The target is SsrA-binding protein from Synechococcus sp.

Target sequence: MAVDPNVKTLVDNRRARFEYDILETYEAGIQLTGTEVKSIRAGKANLQDAFALFRDGEAWLHNLHISPHDTASKVFNHDPTRRRKLLLHRREIDRLRGLVEQKGLTVVPLKLVLNRGWIKAHLGVARGKKLHDKRQAIKERQTQREIQRELKER

Starting minibinder sequence: HEETEEERRERQLREIMETIKRRFREAKERFKDVDDPDDEEILREQLEDLEYAIKSFERHLFYKILLPLLKMLRRIERFLDRSERRRR

Predicted structure:
Amino acid sequence: MAVDPNVKTLVDNRRARFEYDILETYEAGIQLTGTEVKSIRAGKANLQDAFALFRDGEAWLHNLHISPHDTASKVFNHDPTRRRKLLLHRREIDRLRGLVEQKGLTVVPLKLVLNRGWIKAHLGVARGKKLHDKRQAIKERQTQREIQRELKER
Amino acid sequence: HEETEEERRERQLREIMETIKRRFREAKERFKDVDDPDDEEILREQLEDLEYAIKSFERHLFYKILLPLLKMLRRIERFLDRSERRRR
């Protein structure tokens, strides 16, 4: 299995590869604060519910959870799931925007990697898998239960 | 005539999306009363992002995308709750 020796996986969205058909992949920069970088390097991030949106010539990653690194900031807590700007070439943003808007596809982070000193997001253009597999049906029922729980938590 | 498993699944997906849309509209009405300019700026951005996401995904519904949309909505609702508590 060939792996670029300069790329180390820090966080992996294992469920995404199981739950989606991945049609294309892209590598993007991601704008992070210093404490967010430290948390990601410690593996304290969750990509499970994250996805990208493309608006006004920009790309944004939503629902990326990065645990706070410093607990002393409880009074002024920032949302650990604040949206984060993705750094992509304009042509990539335009293409991905078209795929989301016109084709109804979803762009999700597959993993966060350390590449030559920088944290990068590997993005996948995703289509939901068809429900023909017992494993997919079980996972879908699990997601359905999570949705019902969120609907009740007002 | 009994509803097939696939028909039930599609109906459930549509019902969840309609619930998300209804609560989104309610959040937009609550937003009209926000008078803190910092809160207003943040909420406007979040509401616009959620509206865009709903439009992008409503034609191709599946359970995995509904959960993130609902989480975006819940974040907005909790922000509105906090903003309303600060108002005098």

All structures and binding effects here are computed predictions, so experiments might tell a different story.

Does binding rise when the binder gets R to K at position 23 and E to Q at position 45? Yes, it is predicted to rise slightly. In the first helix, K23 gives up a hydrogen bond to the backbone of target L151, but also sheds arginine's close approach to the like-charged target R154. In the second helix, Q45 turns a salt bridge with target R83 into a hydrogen bond. Either swap could be responsible, and this variant becomes the working design.

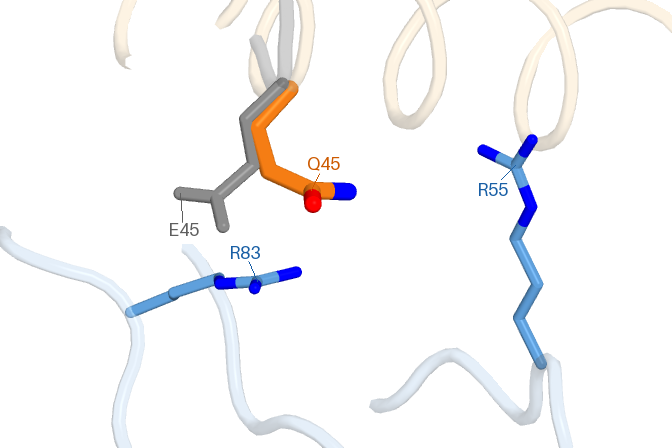
E to Q at position 45, with the old side chain gray, the new one orange, and target R55 and R83 blue. In every panel, a dashed line is a polar contact in that particular model; a bond that most other predictions lack is treated as absent in the text.

True or false: Q to I at position 12 changes binding very little? True, according to the prediction. This first-helix glutamine only grazes target Q144, and isoleucine does little more, brushing target Q144 and Q148. A greasy side chain seems to have little to gain beside these polar residues, and Q12 stays.

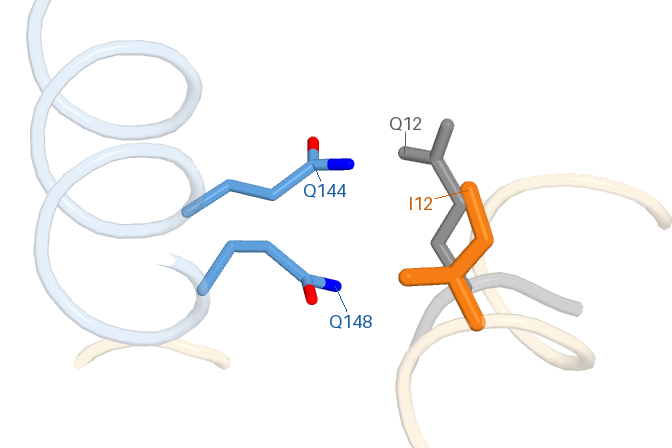
Q to I at position 12, beside target Q144 and Q148.

Do A to W at position 53 and P to L at position 68 make the binder less effective? Yes, predicted binding weakens. In the second helix, A53 touches target F51, while tryptophan also reaches target L53 and hydrogen-bonds to target H62. In the third helix, L68 still meets target D49 and F51 but loses proline's backbone hydrogen bond to target N63. Binder Q45 also lets go of target R83. The added bulk may disturb the fit, though neither swap can be blamed alone. Both are dropped.

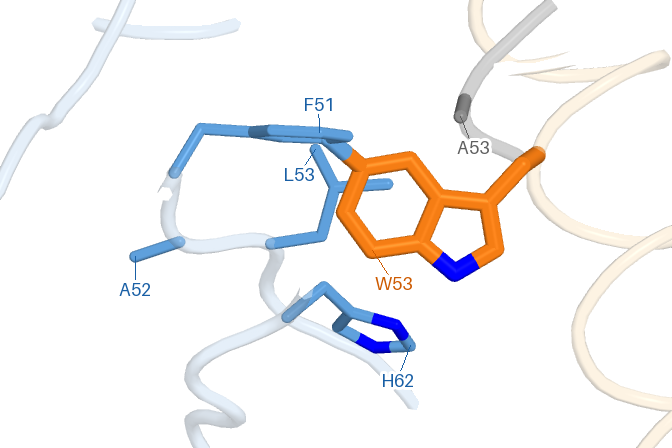
A to W at position 53, among target F51, A52, L53 and H62.

What happens with R to H at position 9 and Q to W at position 45? Binding is predicted to deteriorate. R9, in the first helix, forms a salt bridge with target E140, whereas the shorter, mostly neutral histidine makes a hydrogen bond. W45 rests against target R83 without glutamine's hydrogen bond. Weaker polar pairing at either site could explain the decline, and the working design keeps R9 and Q45.

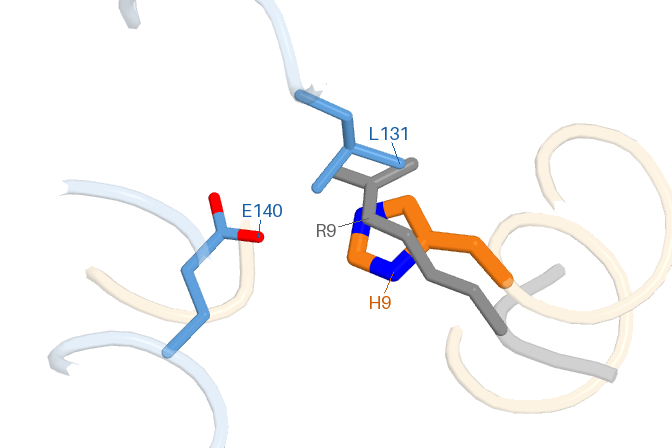
R to H at position 9, with target L131 and E140.

Is binding preserved with Q to E at position 45 and L to A at position 70? Yes, predicted binding is essentially preserved. E45 restores the salt bridge to target R83. In the third helix, L70 lies against I147, E150 and L151 on a target helix, and alanine keeps the latter two. Losing that reach carries no evident cost in this pairing, but the variant offers no advantage and is set aside.

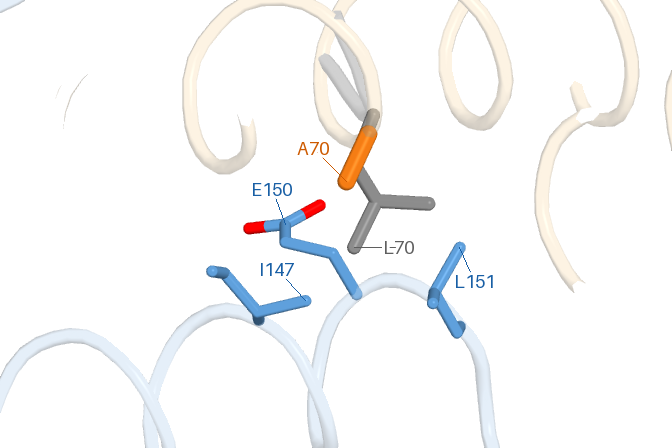
L to A at position 70, facing target I147, E150 and L151.

Does binding rise after L to M at position 70? No, it stays flat in the prediction. Methionine is a more flexible hydrophobic residue of similar size, and it meets the same target trio of I147, E150 and L151. The two side chains appear to do the same job, so leucine remains.

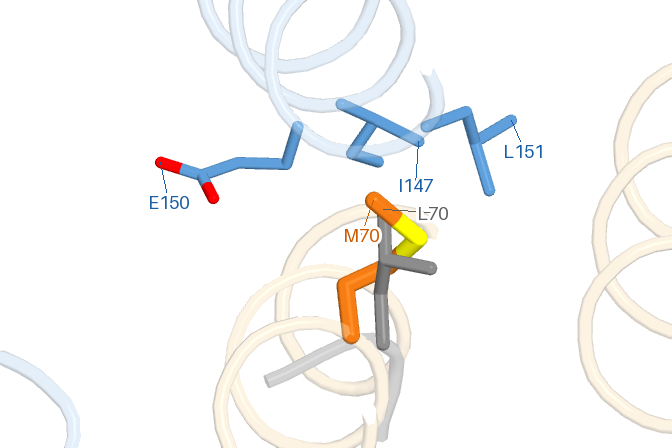
L to M at position 70, alongside target I147, E150 and L151.

True or false: L to V at position 66 makes little difference? True, computed binding is about the same. This third-helix leucine only skims target I147, while valine settles against it more fully. Elsewhere, binder K23 gains a salt bridge to target E153 as binder R74 loses a hydrogen bond to that residue's backbone. These small shifts may cancel, and the swap is not kept.

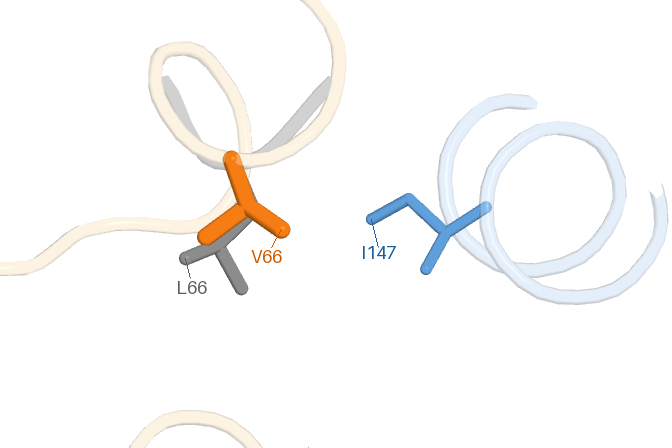
L to V at position 66, next to target I147.

Does L to V at position 70 make the binder less effective? No, it is predicted to be equally effective. Like alanine, the shorter valine loses target I147 while keeping target E150 and L151. Because this swap comes alone, it is cleaner evidence that position 70 need not reach that far. The working design is unchanged.

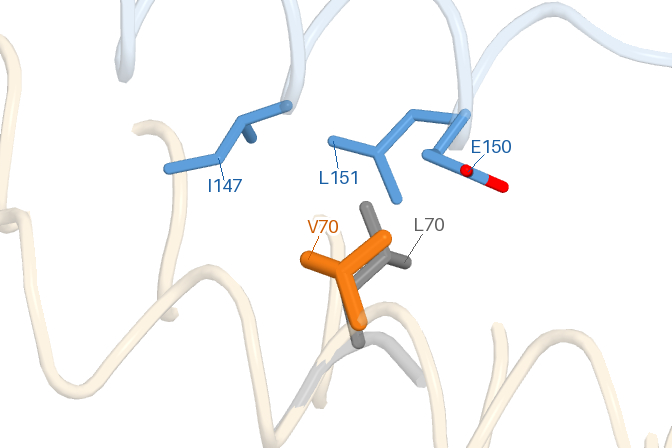
L to V at position 70, shown with target I147, E150 and L151.

What happens when the binder carries M to I at position 72 and D to Y at position 81? Binding is expected to stay level. Both sit in the third helix. Isoleucine keeps methionine's contact with target F51 and trades target H62 for N63, plausibly preserving the hydrophobic cover on the phenyl ring. D81 hardly reaches target R154, and tyrosine finds no lasting partner. Neither swap is carried forward.

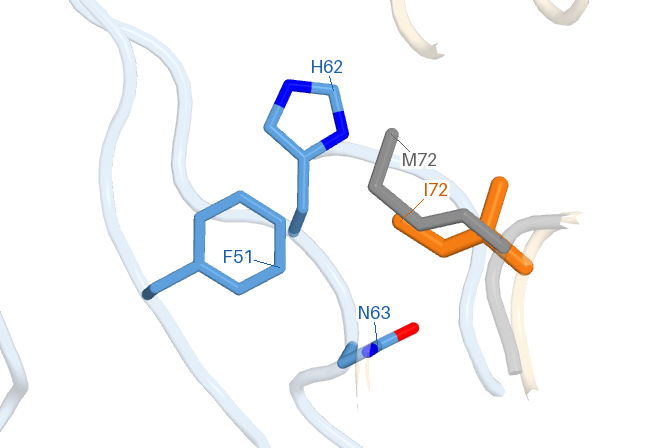
M to I at position 72, near target F51, H62 and N63.

Is binding preserved with P to A at position 68 and R to N at position 75? It is preserved and improved, the prediction says. A68 loses contact with target D49 but keeps target F51 and the backbone hydrogen bond to target N63. Farther along the third helix, N75 gives up arginine's hydrogen bonds to target T81. Those losses don't explain a gain. Alanine may suit the helix better than proline, and nearby binder residues do pick up contacts, but the swaps are not tested separately. Both enter the working design.

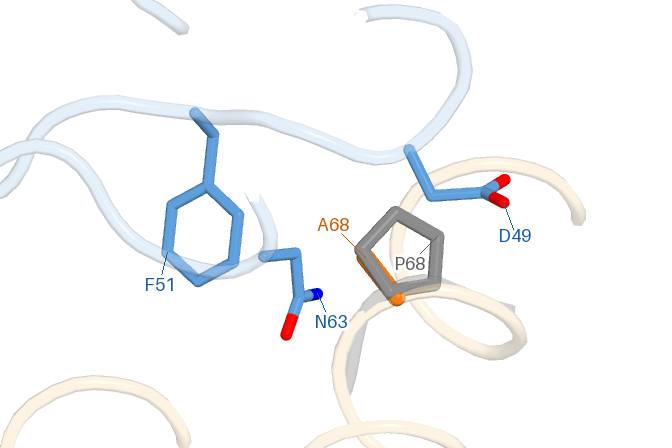
P to A at position 68, with target D49, F51 and N63.

Does binding rise after A to Q at position 68? Yes, predicted binding rises. Glutamine retains alanine's contacts, regains target D49, and adds hydrogen bonds to the backbone of target D49 and A50. A loop often leaves backbone groups available for pairing, and glutamine's amide seems well placed to reach them while its stem lies against target F51. This lone swap earns the credit and is kept.

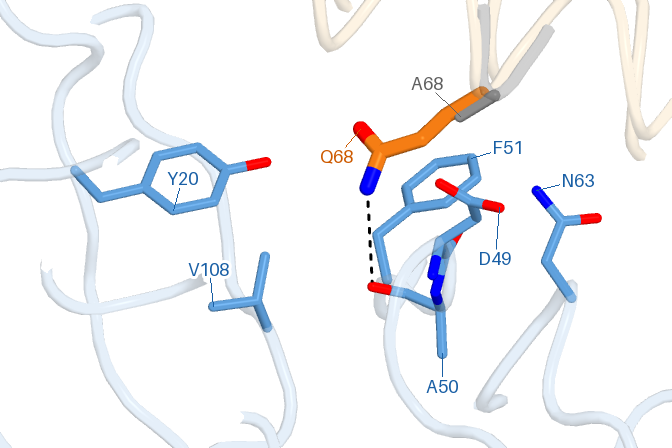
A to Q at position 68, surrounded by target Y20, D49, A50, F51, N63 and V108.

True or false: Y to N at position 52 changes binding very little? False, modelled binding deteriorates sharply. From the second helix, Y52 lies across L53, F54 and R55 of a target strand, hydrogen-bonding to the backbone of target F54 and to target E101. Asparagine only faintly contacts target L53 and F54. It probably lacks both the surface and the reach to replace the tyrosine, which stays.

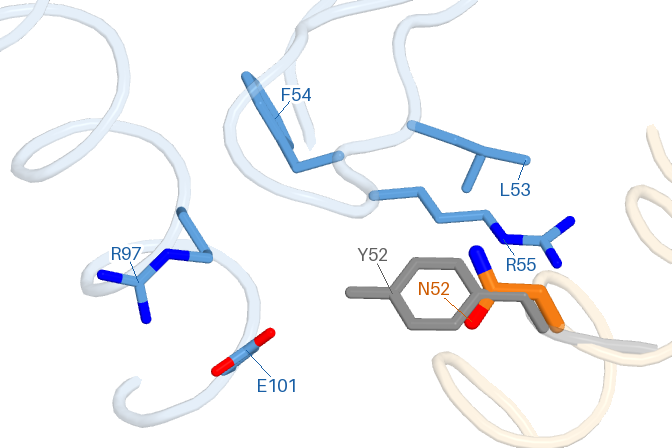
Y to N at position 52, with target L53, F54, R55, R97 and E101.

Do E to D at position 48 and Y to F at position 63 make the binder less effective? No, the prediction has it equally effective. Position 48, in the second helix, hydrogen-bonds to target R55 through its backbone, which aspartate can also do. In the third helix, F63 loses the hydrogen bond to target Q144 but still lies along target E140, T143, Q144 and I147. The hydroxyl looks dispensable, although neither swap is adopted.

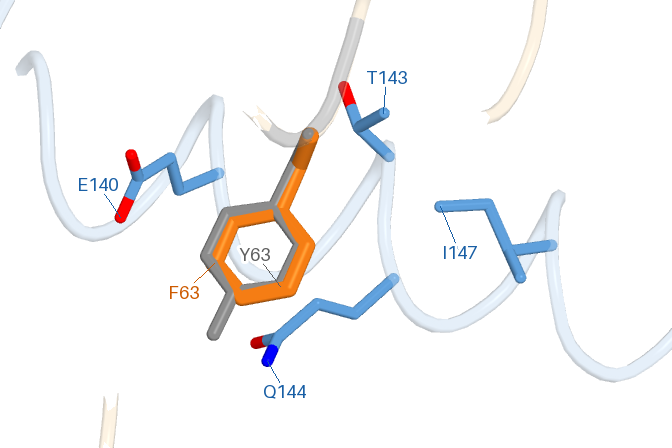
Y to F at position 63, against target E140, T143, Q144 and I147.

What happens with L to K at position 67 and Q to N at position 68? Predicted binding stays level. Lysine keeps leucine's contacts with target T143, E146 and I147 and adds salt bridges to target D49 and E146, though it approaches the positive target R15. The shorter N68 loses the hydrogen bonds to the backbone of target D49 and A50 and makes one to target Y20. Gains may offset losses, and the working design stands.

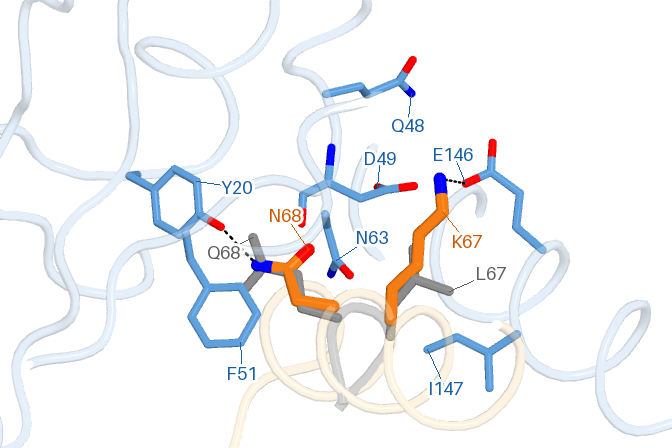
L to K at position 67 and Q to N at position 68, with target residues including Y20, D49, F51 and E146.

Is binding preserved with T to K at position 19 and Y to F at position 63? Yes, it is essentially preserved in the prediction. In the first helix, lysine leans on target L151, which threonine only brushes. F63 again loses the hydrogen bond to target Q144, and here also contact with target T143, but its ring keeps its other neighbors. With no net benefit, the variant is left behind.

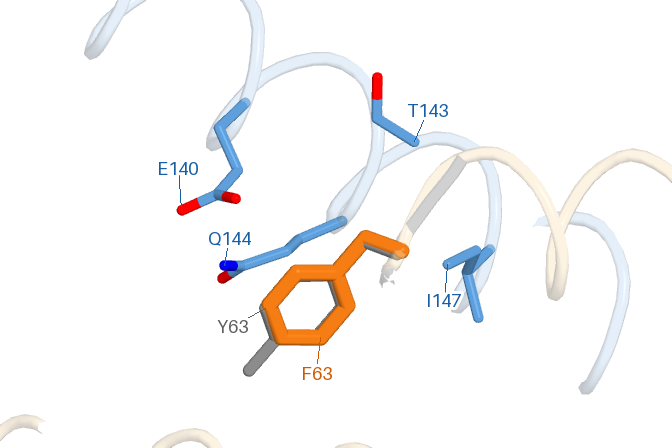
Y to F at position 63, beside target E140, T143, Q144 and I147.

Does binding rise after Q to D at position 68 and M to D at position 72? No, predicted binding falls steeply. In the working design, Q68 hydrogen-bonds to the target's loop, M72 touches target H62, and both cover target F51. The variant cannot be placed reliably on the target, so its contacts are unknown. Burying charges against a phenyl ring, close to the acidic target D49, would likely be costly, though each swap's share is unclear. Both are discarded.

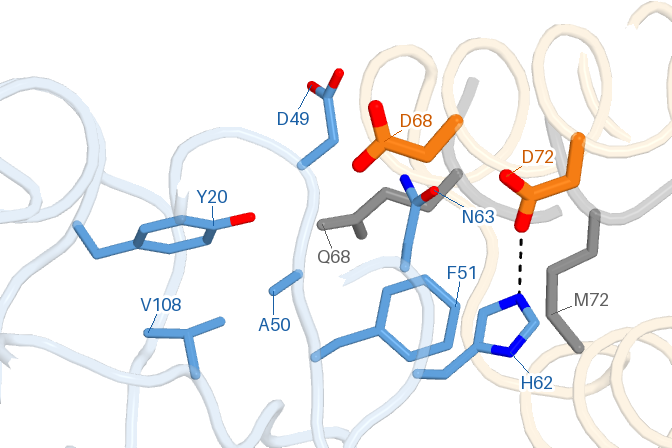
Q to D at position 68 and M to D at position 72, with target residues including D49, F51, H62 and N63.

True or false: D to Y at position 49 with M to Q at position 72 leaves binding much as it is? False, computed binding is far worse. Binder D49, in the second helix, forms salt bridges with target R55 and R83. Tyrosine spreads over more of the target and hydrogen-bonds to its W60, but has no charge to offer the arginines. Meanwhile, Q72 keeps target H62 and loses target F51. Either loss could outweigh the added contact, and neither swap is kept.

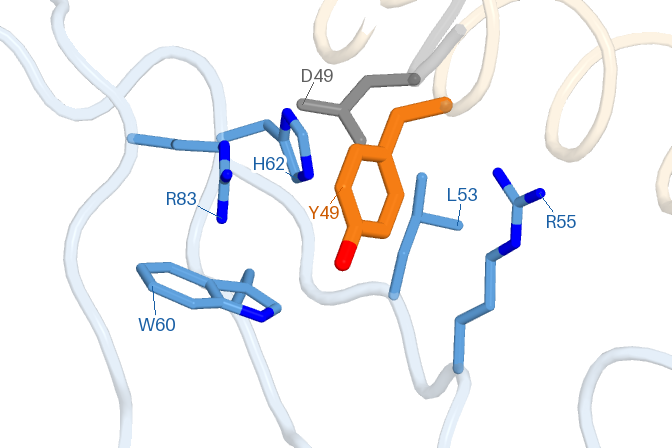
D to Y at binder position 49, among target L53, R55, W60, H62 and R83.

Do Q to M at position 68 and N to S at position 75 make the binder less effective? No, it is expected to be equally effective. Methionine still meets target D49 and F51 and keeps the backbone hydrogen bond to target N63, but lacks glutamine's bonds to the backbone of target D49 and A50. Hydrophobic contact may compensate, so those bonds do not look essential. S75, like asparagine, scarcely reaches the target. Q68 and N75 remain.

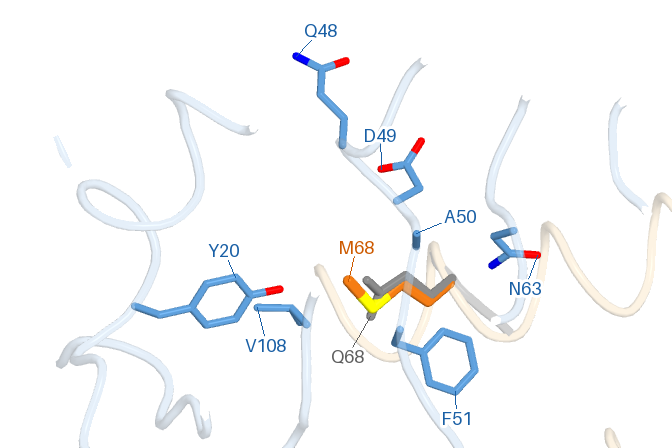
Q to M at position 68, near target residues including D49, A50, F51 and N63.

What happens when Y to F at position 63 is combined with L to A at position 70? Modelled binding stays level. F63 holds its place on the target helix without the hydrogen bond to target Q144, while A70 loses target I147 and E150 and keeps only target L151. Binder T19 and I20 also come into contact with that leucine, perhaps making up the difference. The working design does not change.

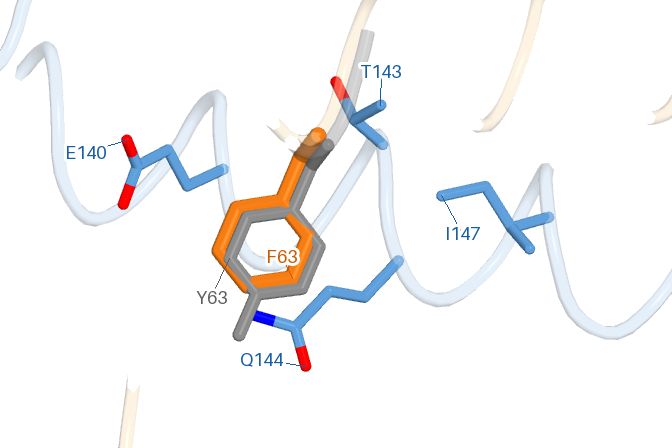
Y to F at position 63, shown with target E140, T143, Q144 and I147.

The best design overall carries R to K at position 23, E to Q at position 45, P to Q at position 68 (by way of alanine) and R to N at position 75. It is predicted to bind far better than the starting design, and its interface is modelled with confidence.

Final sequence: HEETEEERRERQLREIMETIKRKFREAKERFKDVDDPDDEEILRQQLEDLEYAIKSFERHLFYKILLQLLKMLRNIERFLDRSERRRR

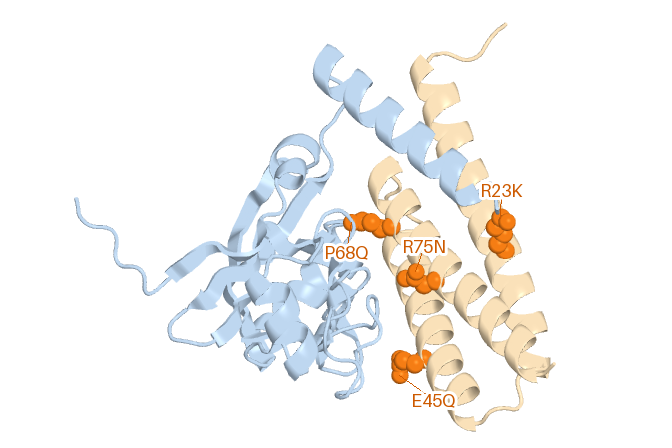
The whole final complex, with the target pale blue, the binder pale orange, and side chains that differ from the start as orange spheres.

So what does this target want? On the binder's second helix, the predictions favor tyrosine at position 52, lying along the target strand and reaching target E101. They also appear to favor an acid at binder position 49 to pair with target R55 and R83, and arginine at position 9 in the first helix to pair with target E140, though both lessons come from double swaps.

On the third helix, the predictions favor glutamine over alanine at position 68, where it covers target F51 and hydrogen-bonds to the adjoining loop. Methionine and asparagine hold level there alongside other swaps. Position 72 seems to need a hydrophobic side chain against the same target ring. Facing the target helix, either tyrosine or phenylalanine serves at position 63, and position 70 accepts nonpolar residues from alanine to methionine.

The predictions argue most strongly against shrinking binder Y52 to asparagine, placing acids at both 68 and 72, and removing the charge at 49 while making 72 polar. Adding bulk at 53 and 68 together also fares poorly, a reminder that touching more target residues need not improve predicted binding.